# A nanobody on a bacterial FHA domain, one change at a time

Our target is an FHA domain-containing protein from Bacteria, possibly one domain of a longer chain. FHA domains are best known for recognising phosphothreonine. The binder is a nanobody, and residues in both chains are numbered sequentially, not by an antibody scheme.

Target sequence: MRGRLIVQATQAVLPLPVGRSEVFIGREDPVSNVFPDIDLTDHGGDEGGVSRRHARIFVQGGQLYLEDLNSTNFTYVNQQKLTPGQPHPLSNGDEIRFGRVKLTFSM

Starting binder sequence: QVQLVESGGGLVQAGGSLRLSCAASGFTGRLRDSYWYRQAPGKEREWVAAIVGRNGSTEYADSVKGRFTISRDNAKNTVYLQMNSLKPEDTAVYYCYVPRRGGYWGQGTQVTVSA

Everything here is computed: complexes are modelled, and each binding outcome is judged from the model, not from an experiment.

Here is how the starting design sits. In CDR1, the binder's Arg32 pairs with the target acids Glu28 and Asp39. Asp33 hydrogen-bonds to target His43, but lies near the like-charged Asp42. Tyr35 rests against Ala12, Val13 and His43, and its side chain hydrogen-bonds to the backbone of Val13. In CDR2, Val52 covers Leu14 and Pro15, Arg54 lies on Phe35, and Glu59 forms a salt bridge with Arg4. CDR3 adds Tyr97 on Thr10, Pro99 on His43 and Arg100 on Asp42. From the framework, Trp47 meets Val13, and Tyr37 hydrogen-bonds to the backbone of Gln11.

Each mutant is built on the working design, meaning the best so far.

## Mutant 1: Gly29Ile + Ser57Ala

Introducing Gly29Ile + Ser57Ala into the binder is predicted to raise its affinity for the target, and the pair enters the working design. Residue 29, in CDR1, has no lasting contact before or after. Residue 57, in CDR2, goes from no contact to a light touch on target Pro15. Nonpolar alanine may suit a proline neighbour better than serine does, but the two changes aren't separated.

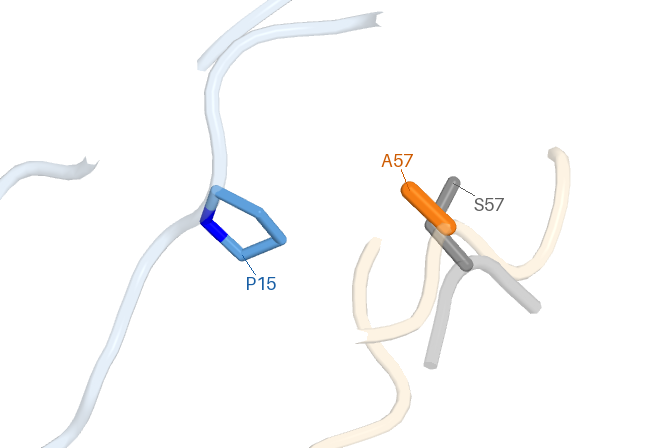
Close-up of Ser57Ala beside target Pro15, with the old side chain in gray, the new one in orange and the target's residues in blue. The close-ups each come from a single predicted structure, whose polar contacts are dashed; some don't hold up in repeat predictions, and the text doesn't count them.

## Mutant 2: Gly103Ser

Affinity of the binder for the target following Gly103Ser, with the working design as reference, is predicted to decrease. The working design stays as it was. In CDR3, Ser103 now grazes target Thr10, where glycine touched nothing. Elsewhere, Arg32 exchanges its salt bridges with Glu28 and Asp39 for one with Asp42, Arg100 leaves Asp42, and Tyr37 gains a hydrogen bond to the backbone of Ala12. These mixed shifts don't settle the cause.

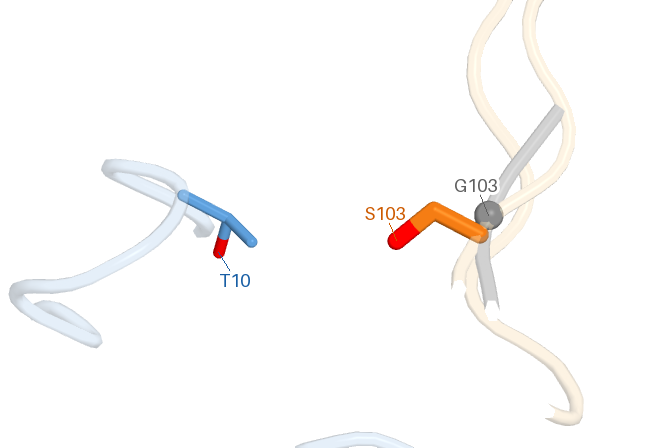
Close-up of Gly103Ser, with target Thr10 drawn.

## Mutant 3: Tyr35Leu + Ala57Tyr

The binder is changed by Tyr35Leu + Ala57Tyr. What follows for binding, by prediction, is severe impairment, so neither change is kept. Leu35 still rests on Ala12 and Val13, but loses His43 and the hydrogen bond to the backbone of Val13. Tyr57, meanwhile, gains Pro17 and a hydrogen bond to Arg20. Leucine's side chain cannot hydrogen-bond, which probably hurts more than the new tyrosine helps, though the pair leaves this open.

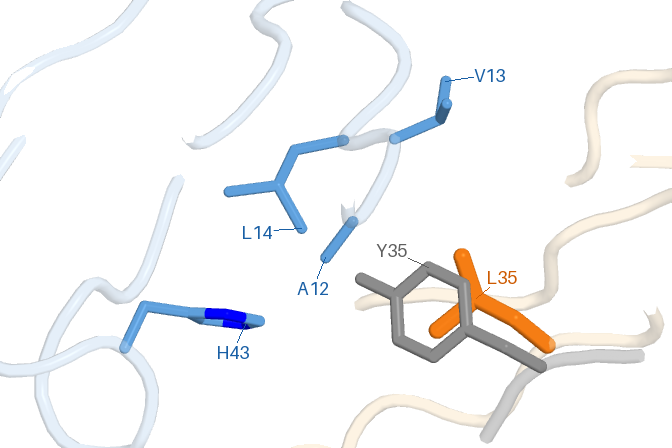
Close-up of Tyr35Leu, with target Ala12, Val13, Leu14 and His43 drawn.

## Mutant 4: Glu59Leu + Tyr97Lys

Introducing Glu59Leu + Tyr97Lys into the binder is predicted to lower its affinity for the target by a wide margin. The working design is unchanged. Before, Glu59 in CDR2 pairs with Arg4 and lies against Pro15, while Tyr97 in CDR3 lightly touches Thr10. Afterwards the model offers no reliable placement, so new contacts can't be read. Leucine has no charge to offer Arg4, a likely part of the loss, but Lys97 may share the blame.

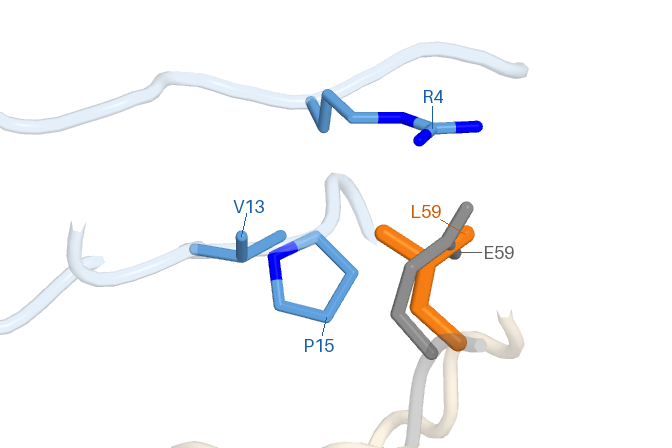
Close-up of Glu59Leu, with target Arg4, Val13 and Pro15 drawn.

## Mutant 5: Ala50Phe + Pro99Tyr

Affinity of the binder for the target following Ala50Phe + Pro99Tyr, with the working design as reference, is predicted to decrease sharply. We set both changes aside. Ala50, in CDR2, only brushes Val13, and Pro99, in CDR3, sits on His43. The mutant has no dependable modelled pose. Both newcomers are much larger than the residues they replace, so crowding is a reasonable suspicion, but which one matters is unknown.

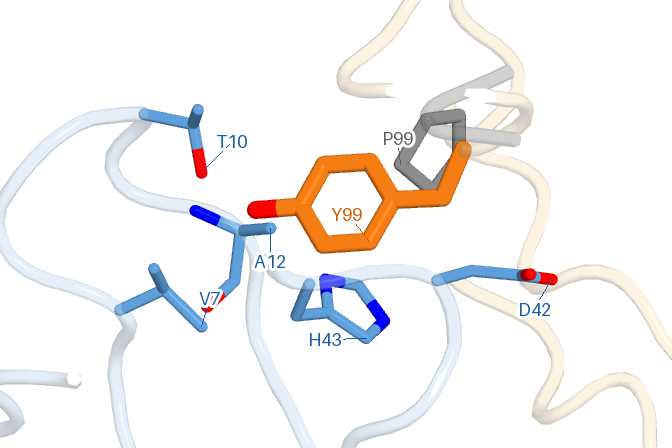
Close-up of Pro99Tyr, the variant laid onto the earlier design's pose, with target Val7, Thr10, Ala12, Asp42 and His43 drawn.

## Mutant 6: Glu59Gln

The binder is changed by Glu59Gln. What follows for binding is, in the prediction, a large impairment, and glutamate stays. This is a close swap in size, but not in charge. Gln59 keeps only faint contact with Arg4, Val13 and Pro15, the salt bridge to Arg4 is gone, and the whole pose shifts. Since this change is made alone, the loss belongs to it, and the missing negative charge is the likely reason.

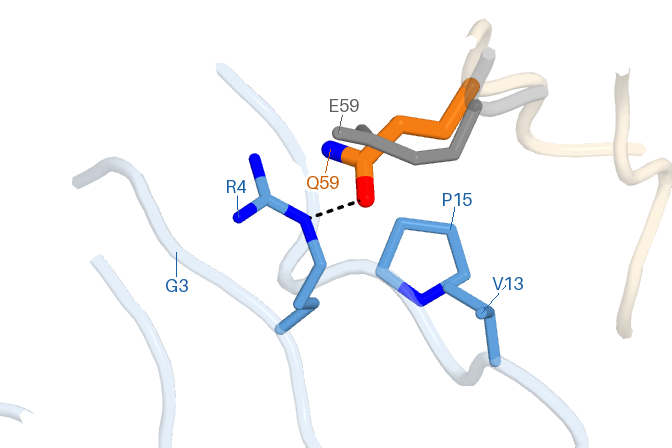
Close-up of Glu59Gln, with target Gly3, Arg4, Val13 and Pro15 drawn.

## Mutant 7: Ala50Val + Glu59Tyr

Introducing Ala50Val + Glu59Tyr into the binder is predicted to lower its affinity for the target. The working design carries on without them. Val50 settles on Pro15, and Tyr59 on Pro15 and Pro17, but the salt bridge to Arg4 disappears. The pose moves too: Val52 leaves Pro15, Arg32 trades Asp39 for Asp42, and Arg54 pairs with Glu28. Extra contact with prolines seems not to repay the lost charge pair at Arg4, although position 50 also changed.

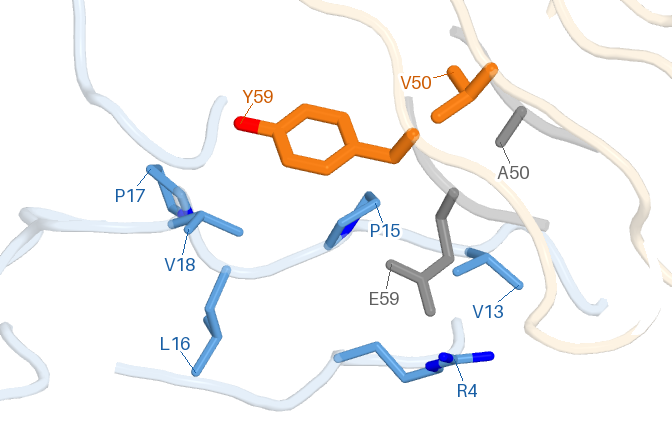
Close-up of Glu59Tyr and Ala50Val, with target Arg4, Val13, Pro15, Leu16, Pro17 and Val18 drawn.

## Mutant 8: Leu31Ser + Asn55Ser

Affinity of the binder for the target following Leu31Ser + Asn55Ser, with the working design as reference, is predicted to decrease. Both original residues remain. Neither position, one in CDR1 and one in CDR2, holds on to the target before or after. The visible difference is a handover at Asp42: Arg32 gains a salt bridge to it as Arg100 loses one. That looks like an even trade, so the contacts leave this drop unexplained.

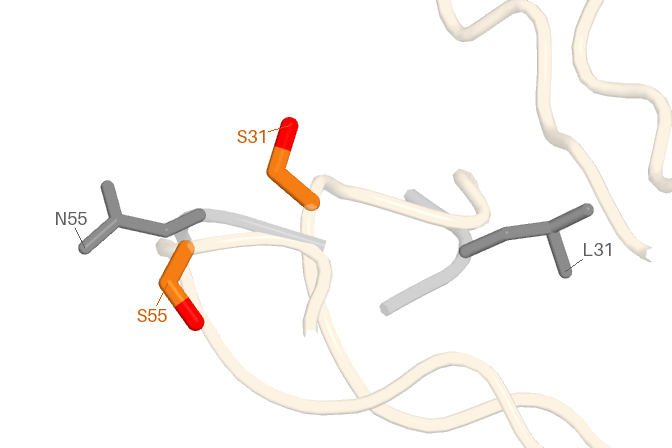
Close-up of Leu31Ser and Asn55Ser, the old binder laid onto the new pose, with no target residue close enough to be drawn.

## Mutant 9: Asn55Thr + Gly103Ser

The binder is changed by Asn55Thr + Gly103Ser. What follows for binding is a large predicted enhancement, and both changes join the working design. Thr55 now lies against Pro17 and Asp37, which asparagine did not reach. Beside it, Arg54 also meets Asp37, and Ala57 rests more firmly on Pro15. Arg32 moves from Asp39 to Asp42, while Arg100 lets Asp42 go. Ser103 touches nothing lasting. Serine at 103 was unfavourable alone in the earlier background, so Thr55 is the likelier source of the gain, perhaps through its methyl group against proline.

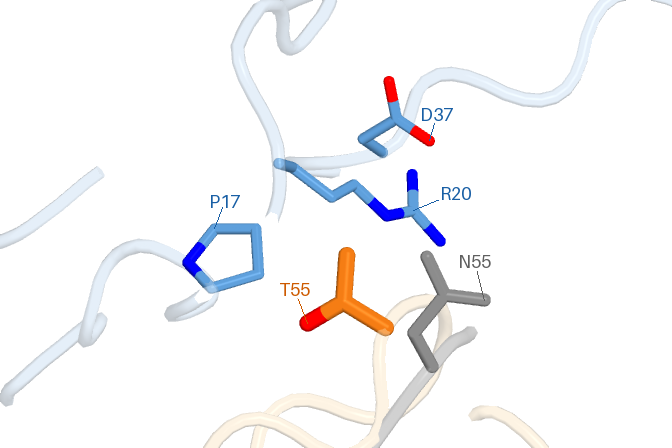
Close-up of Asn55Thr, the old binder laid onto the new pose, with target Pro17, Arg20 and Asp37 drawn.

## Mutant 10: Tyr35His + Pro99Arg

Introducing Tyr35His + Pro99Arg into the binder is predicted to lower its affinity for the target drastically. Tyrosine and proline stay. In the working design, Tyr35 covers Ala12 and Val13 and hydrogen-bonds to the backbone of Val13, while Pro99 sits on His43. With both replaced, the model finds no trustworthy arrangement. Arginine would bring positive charge near a histidine, and histidine is smaller than tyrosine; either might contribute.

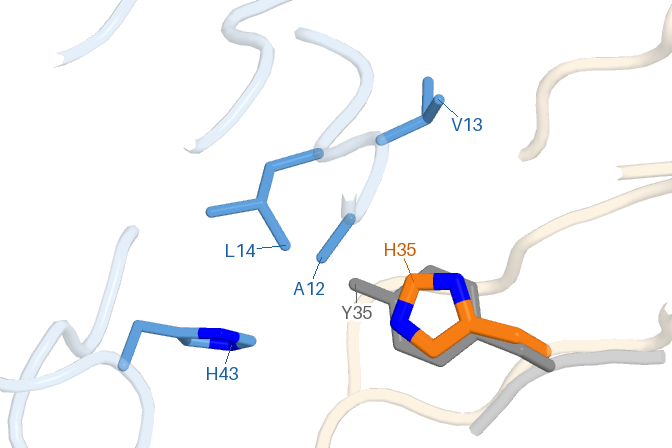
Close-up of Tyr35His, with target Ala12, Val13, Leu14 and His43 drawn.

## Mutant 11: Arg32Lys + Tyr35His

Affinity of the binder for the target following Arg32Lys + Tyr35His, with the working design as reference, is predicted to decrease by a large step. Nothing is carried forward. Lys32 does well on paper, pairing with both Glu28 and Asp42. His35 still lies on Ala12 and Val13, but no longer hydrogen-bonds to the backbone of Val13. Asp33 picks up Leu14 and contact with His43. With the charge pairs intact, the lost hydrogen bond is the more plausible cause, though not an isolated one.

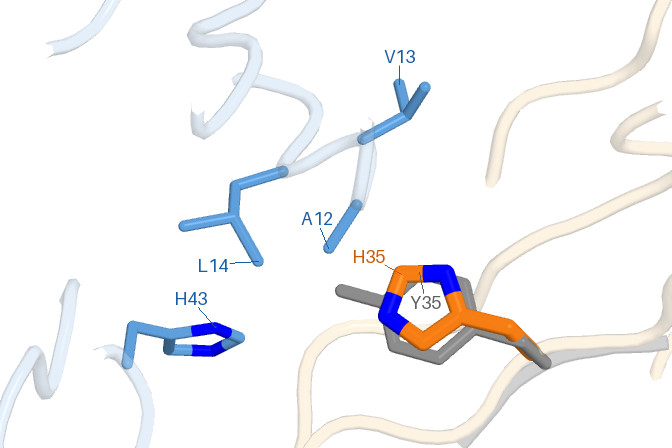
Close-up of Tyr35His, made together with Arg32Lys, with target Ala12, Val13, Leu14 and His43 drawn.

## Mutant 12: Gly102Ser

The binder is changed by Gly102Ser. What follows for binding is, by prediction, no net effect, and the working design keeps its glycine. Residue 102 lies in CDR3 and makes no lasting contact in either form. The one recorded difference is that Glu59 slips off Val13. A small side chain facing no target residue would be expected to matter little.

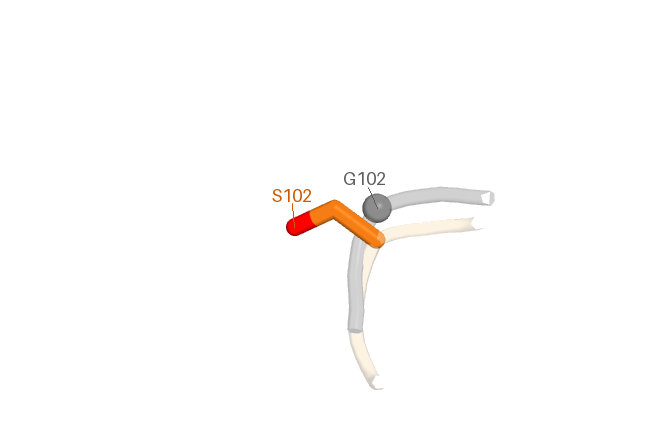
Close-up of Gly102Ser, with no target residue close enough to be drawn.

## Mutant 13: Ala50Tyr + Ala57Ile

Introducing Ala50Tyr + Ala57Ile into the binder is predicted to lower its affinity for the target greatly. Both alanines remain. Ala50 lightly touches Val13 and Pro15, and Ala57 rests on Pro15 and Pro17. Once both are enlarged, no confident complex emerges. These small residues sit close to the target, so added bulk may not fit, but the pair can't tell us which side chain is at fault.

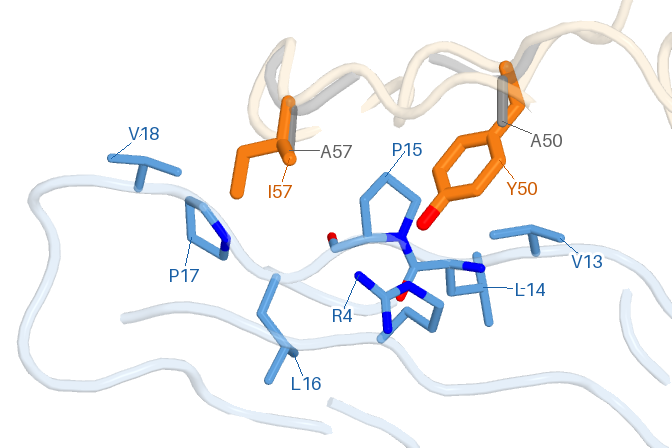
Close-up of Ala50Tyr and Ala57Ile, the variant laid onto the earlier design's pose, with target Arg4, Val13, Leu14, Pro15, Leu16, Pro17 and Val18 drawn.

## Mutant 14: Tyr35Gln

Affinity of the binder for the target following Tyr35Gln, with the working design as reference, is predicted to decrease strongly. Tyrosine is retained. Here position 35 changes alone, so the loss is its own. Gln35 keeps Ala12 but gives up Val13 and the hydrogen bond to its backbone. Thr55 also leaves Pro17, and Arg54 leaves Asp37, even as Arg32 and Arg100 find acids to pair with. Glutamine is polar but lacks an aromatic ring, which probably costs it the nonpolar contact.

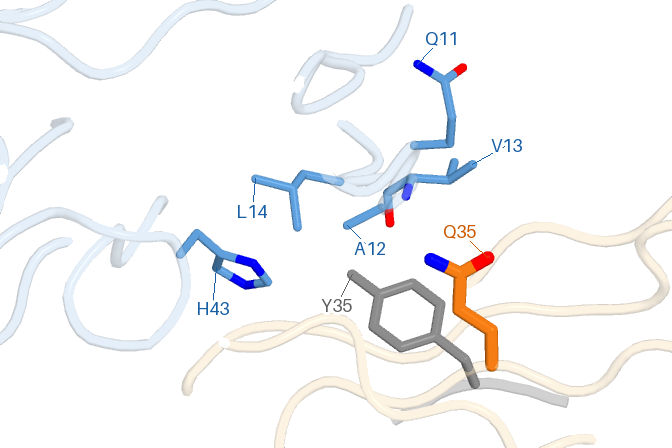
Close-up of Tyr35Gln, with target Gln11, Ala12, Val13, Leu14 and His43 drawn.

## Mutant 15: Tyr35Phe + Val52Ile

The binder is changed by Tyr35Phe + Val52Ile. What follows for binding is strong impairment, again as predicted, and the working design stands. Phe35 lies on Ala12, Leu14 and His43, but loses Val13 and the hydrogen bond. Ile52 keeps valine's contacts with Leu14 and Pro15. Tyr37 and Tyr97 gain contacts, while Arg54 loses Asp37 and Ala57 loses Pro17. Phenylalanine keeps the ring but lacks the hydroxyl, the likeliest weakness, with Ile52 not ruled out.

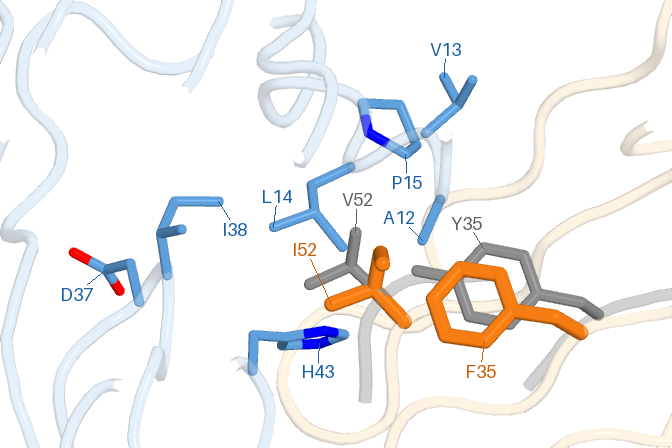
Close-up of Tyr35Phe and Val52Ile, with target Ala12, Val13, Leu14, Pro15, Asp37, Ile38 and His43 drawn.

## Mutant 16: Val52Met

Introducing Val52Met into the binder is predicted to keep its affinity for the target about where it was. Valine stays in the working design. Met52 rests on Leu14 and Pro15, just as valine does, and only Glu59's contact with Val13 drops out. One flexible nonpolar side chain replacing another would plausibly preserve this greasy contact.

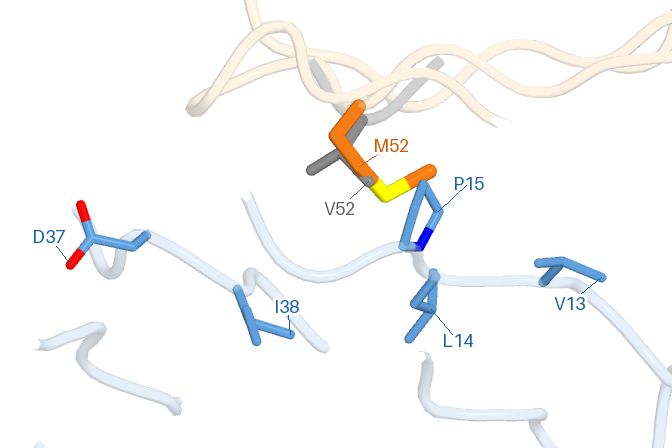
Close-up of Val52Met, with target Val13, Leu14, Pro15, Asp37 and Ile38 drawn.

## Mutant 17: Val52Tyr + Pro99Lys

Affinity of the binder for the target following Val52Tyr + Pro99Lys, with the working design as reference, is predicted to decrease heavily. Neither change is adopted. Val52 had covered Leu14 and Pro15, and Pro99 had covered His43; the mutant yields no pose we can rely on. Tyrosine is far bulkier than valine, and lysine swaps a compact nonpolar residue for a charged one. Either could be responsible.

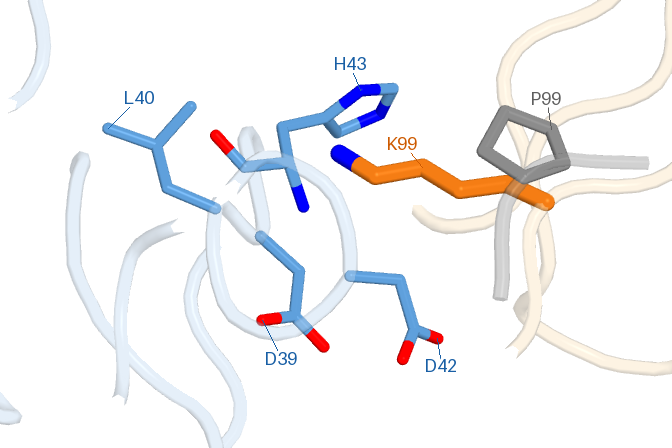
Close-up of Pro99Lys, the variant laid onto the earlier design's pose, with target Asp39, Leu40, Asp42 and His43 drawn.

## Mutant 18: Asp33Asn + Tyr35Asp

The binder is changed by Asp33Asn + Tyr35Asp. What follows for binding is a severe predicted impairment, so both originals are kept. Asn33 hydrogen-bonds to Asp37 instead of His43, Asp35 holds no target residue, and the binder adopts a different pose. A short, charged aspartate can't replace tyrosine's aromatic contact, which may explain much of this, but Asn33 is not cleared.

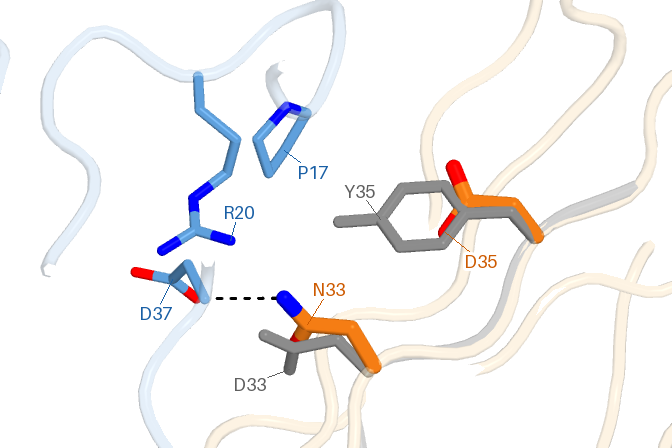
Close-up of Asp33Asn and Tyr35Asp, the old binder laid onto the new pose, with target Pro17, Arg20 and Asp37 drawn.

## Mutant 19: Leu31Gly

Introducing Leu31Gly into the binder is predicted to raise its affinity for the target, and glycine enters the working design. Residue 31, in CDR1, has no lasting contact in either form. The recorded differences are losses: Glu59 leaves Val13, and Arg101 gives up a salt bridge with Asp46. The contacts therefore don't explain the gain.

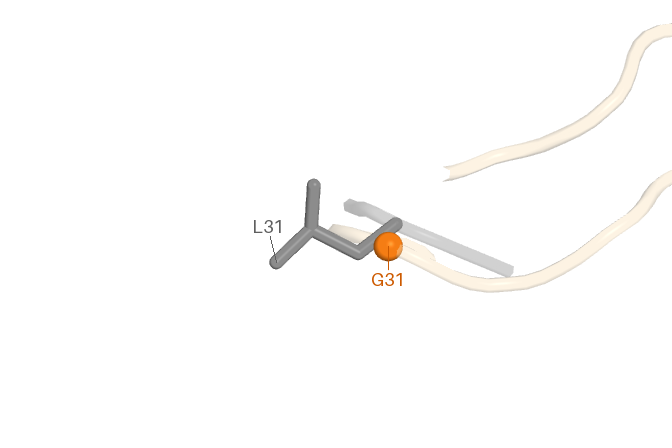
Close-up of Leu31Gly, with no target residue close enough to be drawn.

## The final design and what this target wants

The last working design is the best overall, predicted to bind far better than the start. It carries Gly29Ile, Leu31Gly, Asn55Thr, Ser57Ala and Gly103Ser.

Final binder sequence: QVQLVESGGGLVQAGGSLRLSCAASGFTIRGRDSYWYRQAPGKEREWVAAIVGRTGATEYADSVKGRFTISRDNAKNTVYLQMNSLKPEDTAVYYCYVPRRGSYWGQGTQVTVSA

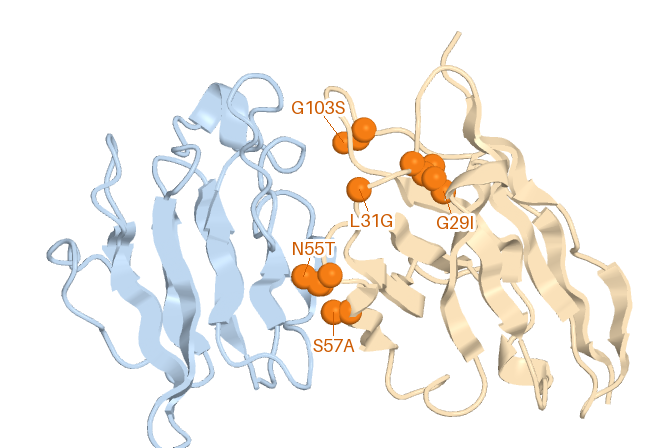
The whole final complex, with the target in pale blue, the binder in pale orange and the side chains that differ from the start as orange spheres.

So what do the predictions favor? First, tyrosine at 35, with both its ring on Ala12 and Val13 and its hydrogen bond to the backbone of Val13. Leucine, histidine, glutamine, phenylalanine and aspartate all fare much worse, though only glutamine was tested alone.

Second, a negative charge at 59 to pair with the target's Arg4. Glutamine alone costs a great deal; leucine and tyrosine also lose, in company.

Third, a nonpolar side chain of modest size at 52, over Leu14 and Pro15. Valine and methionine serve equally; isoleucine and tyrosine appear only in losing pairs. Nearby, threonine at 55 probably helps by reaching Pro17 and Asp37, and alanine suits 57. Larger residues at 50 and 57 are best avoided, with the caution that they were always tested in pairs.

Fourth, a positive charge at 32 for the target's acids, chiefly Asp42, and proline at 99 by His43. Tyrosine, arginine and lysine at 99 all came with a second change, so that preference is tentative.

Finally, positions without contact can still matter: glycine at 31 helps for reasons the contacts don't show, while serine at 102 changes little. Serine at 103 depends on its setting, or on its partner.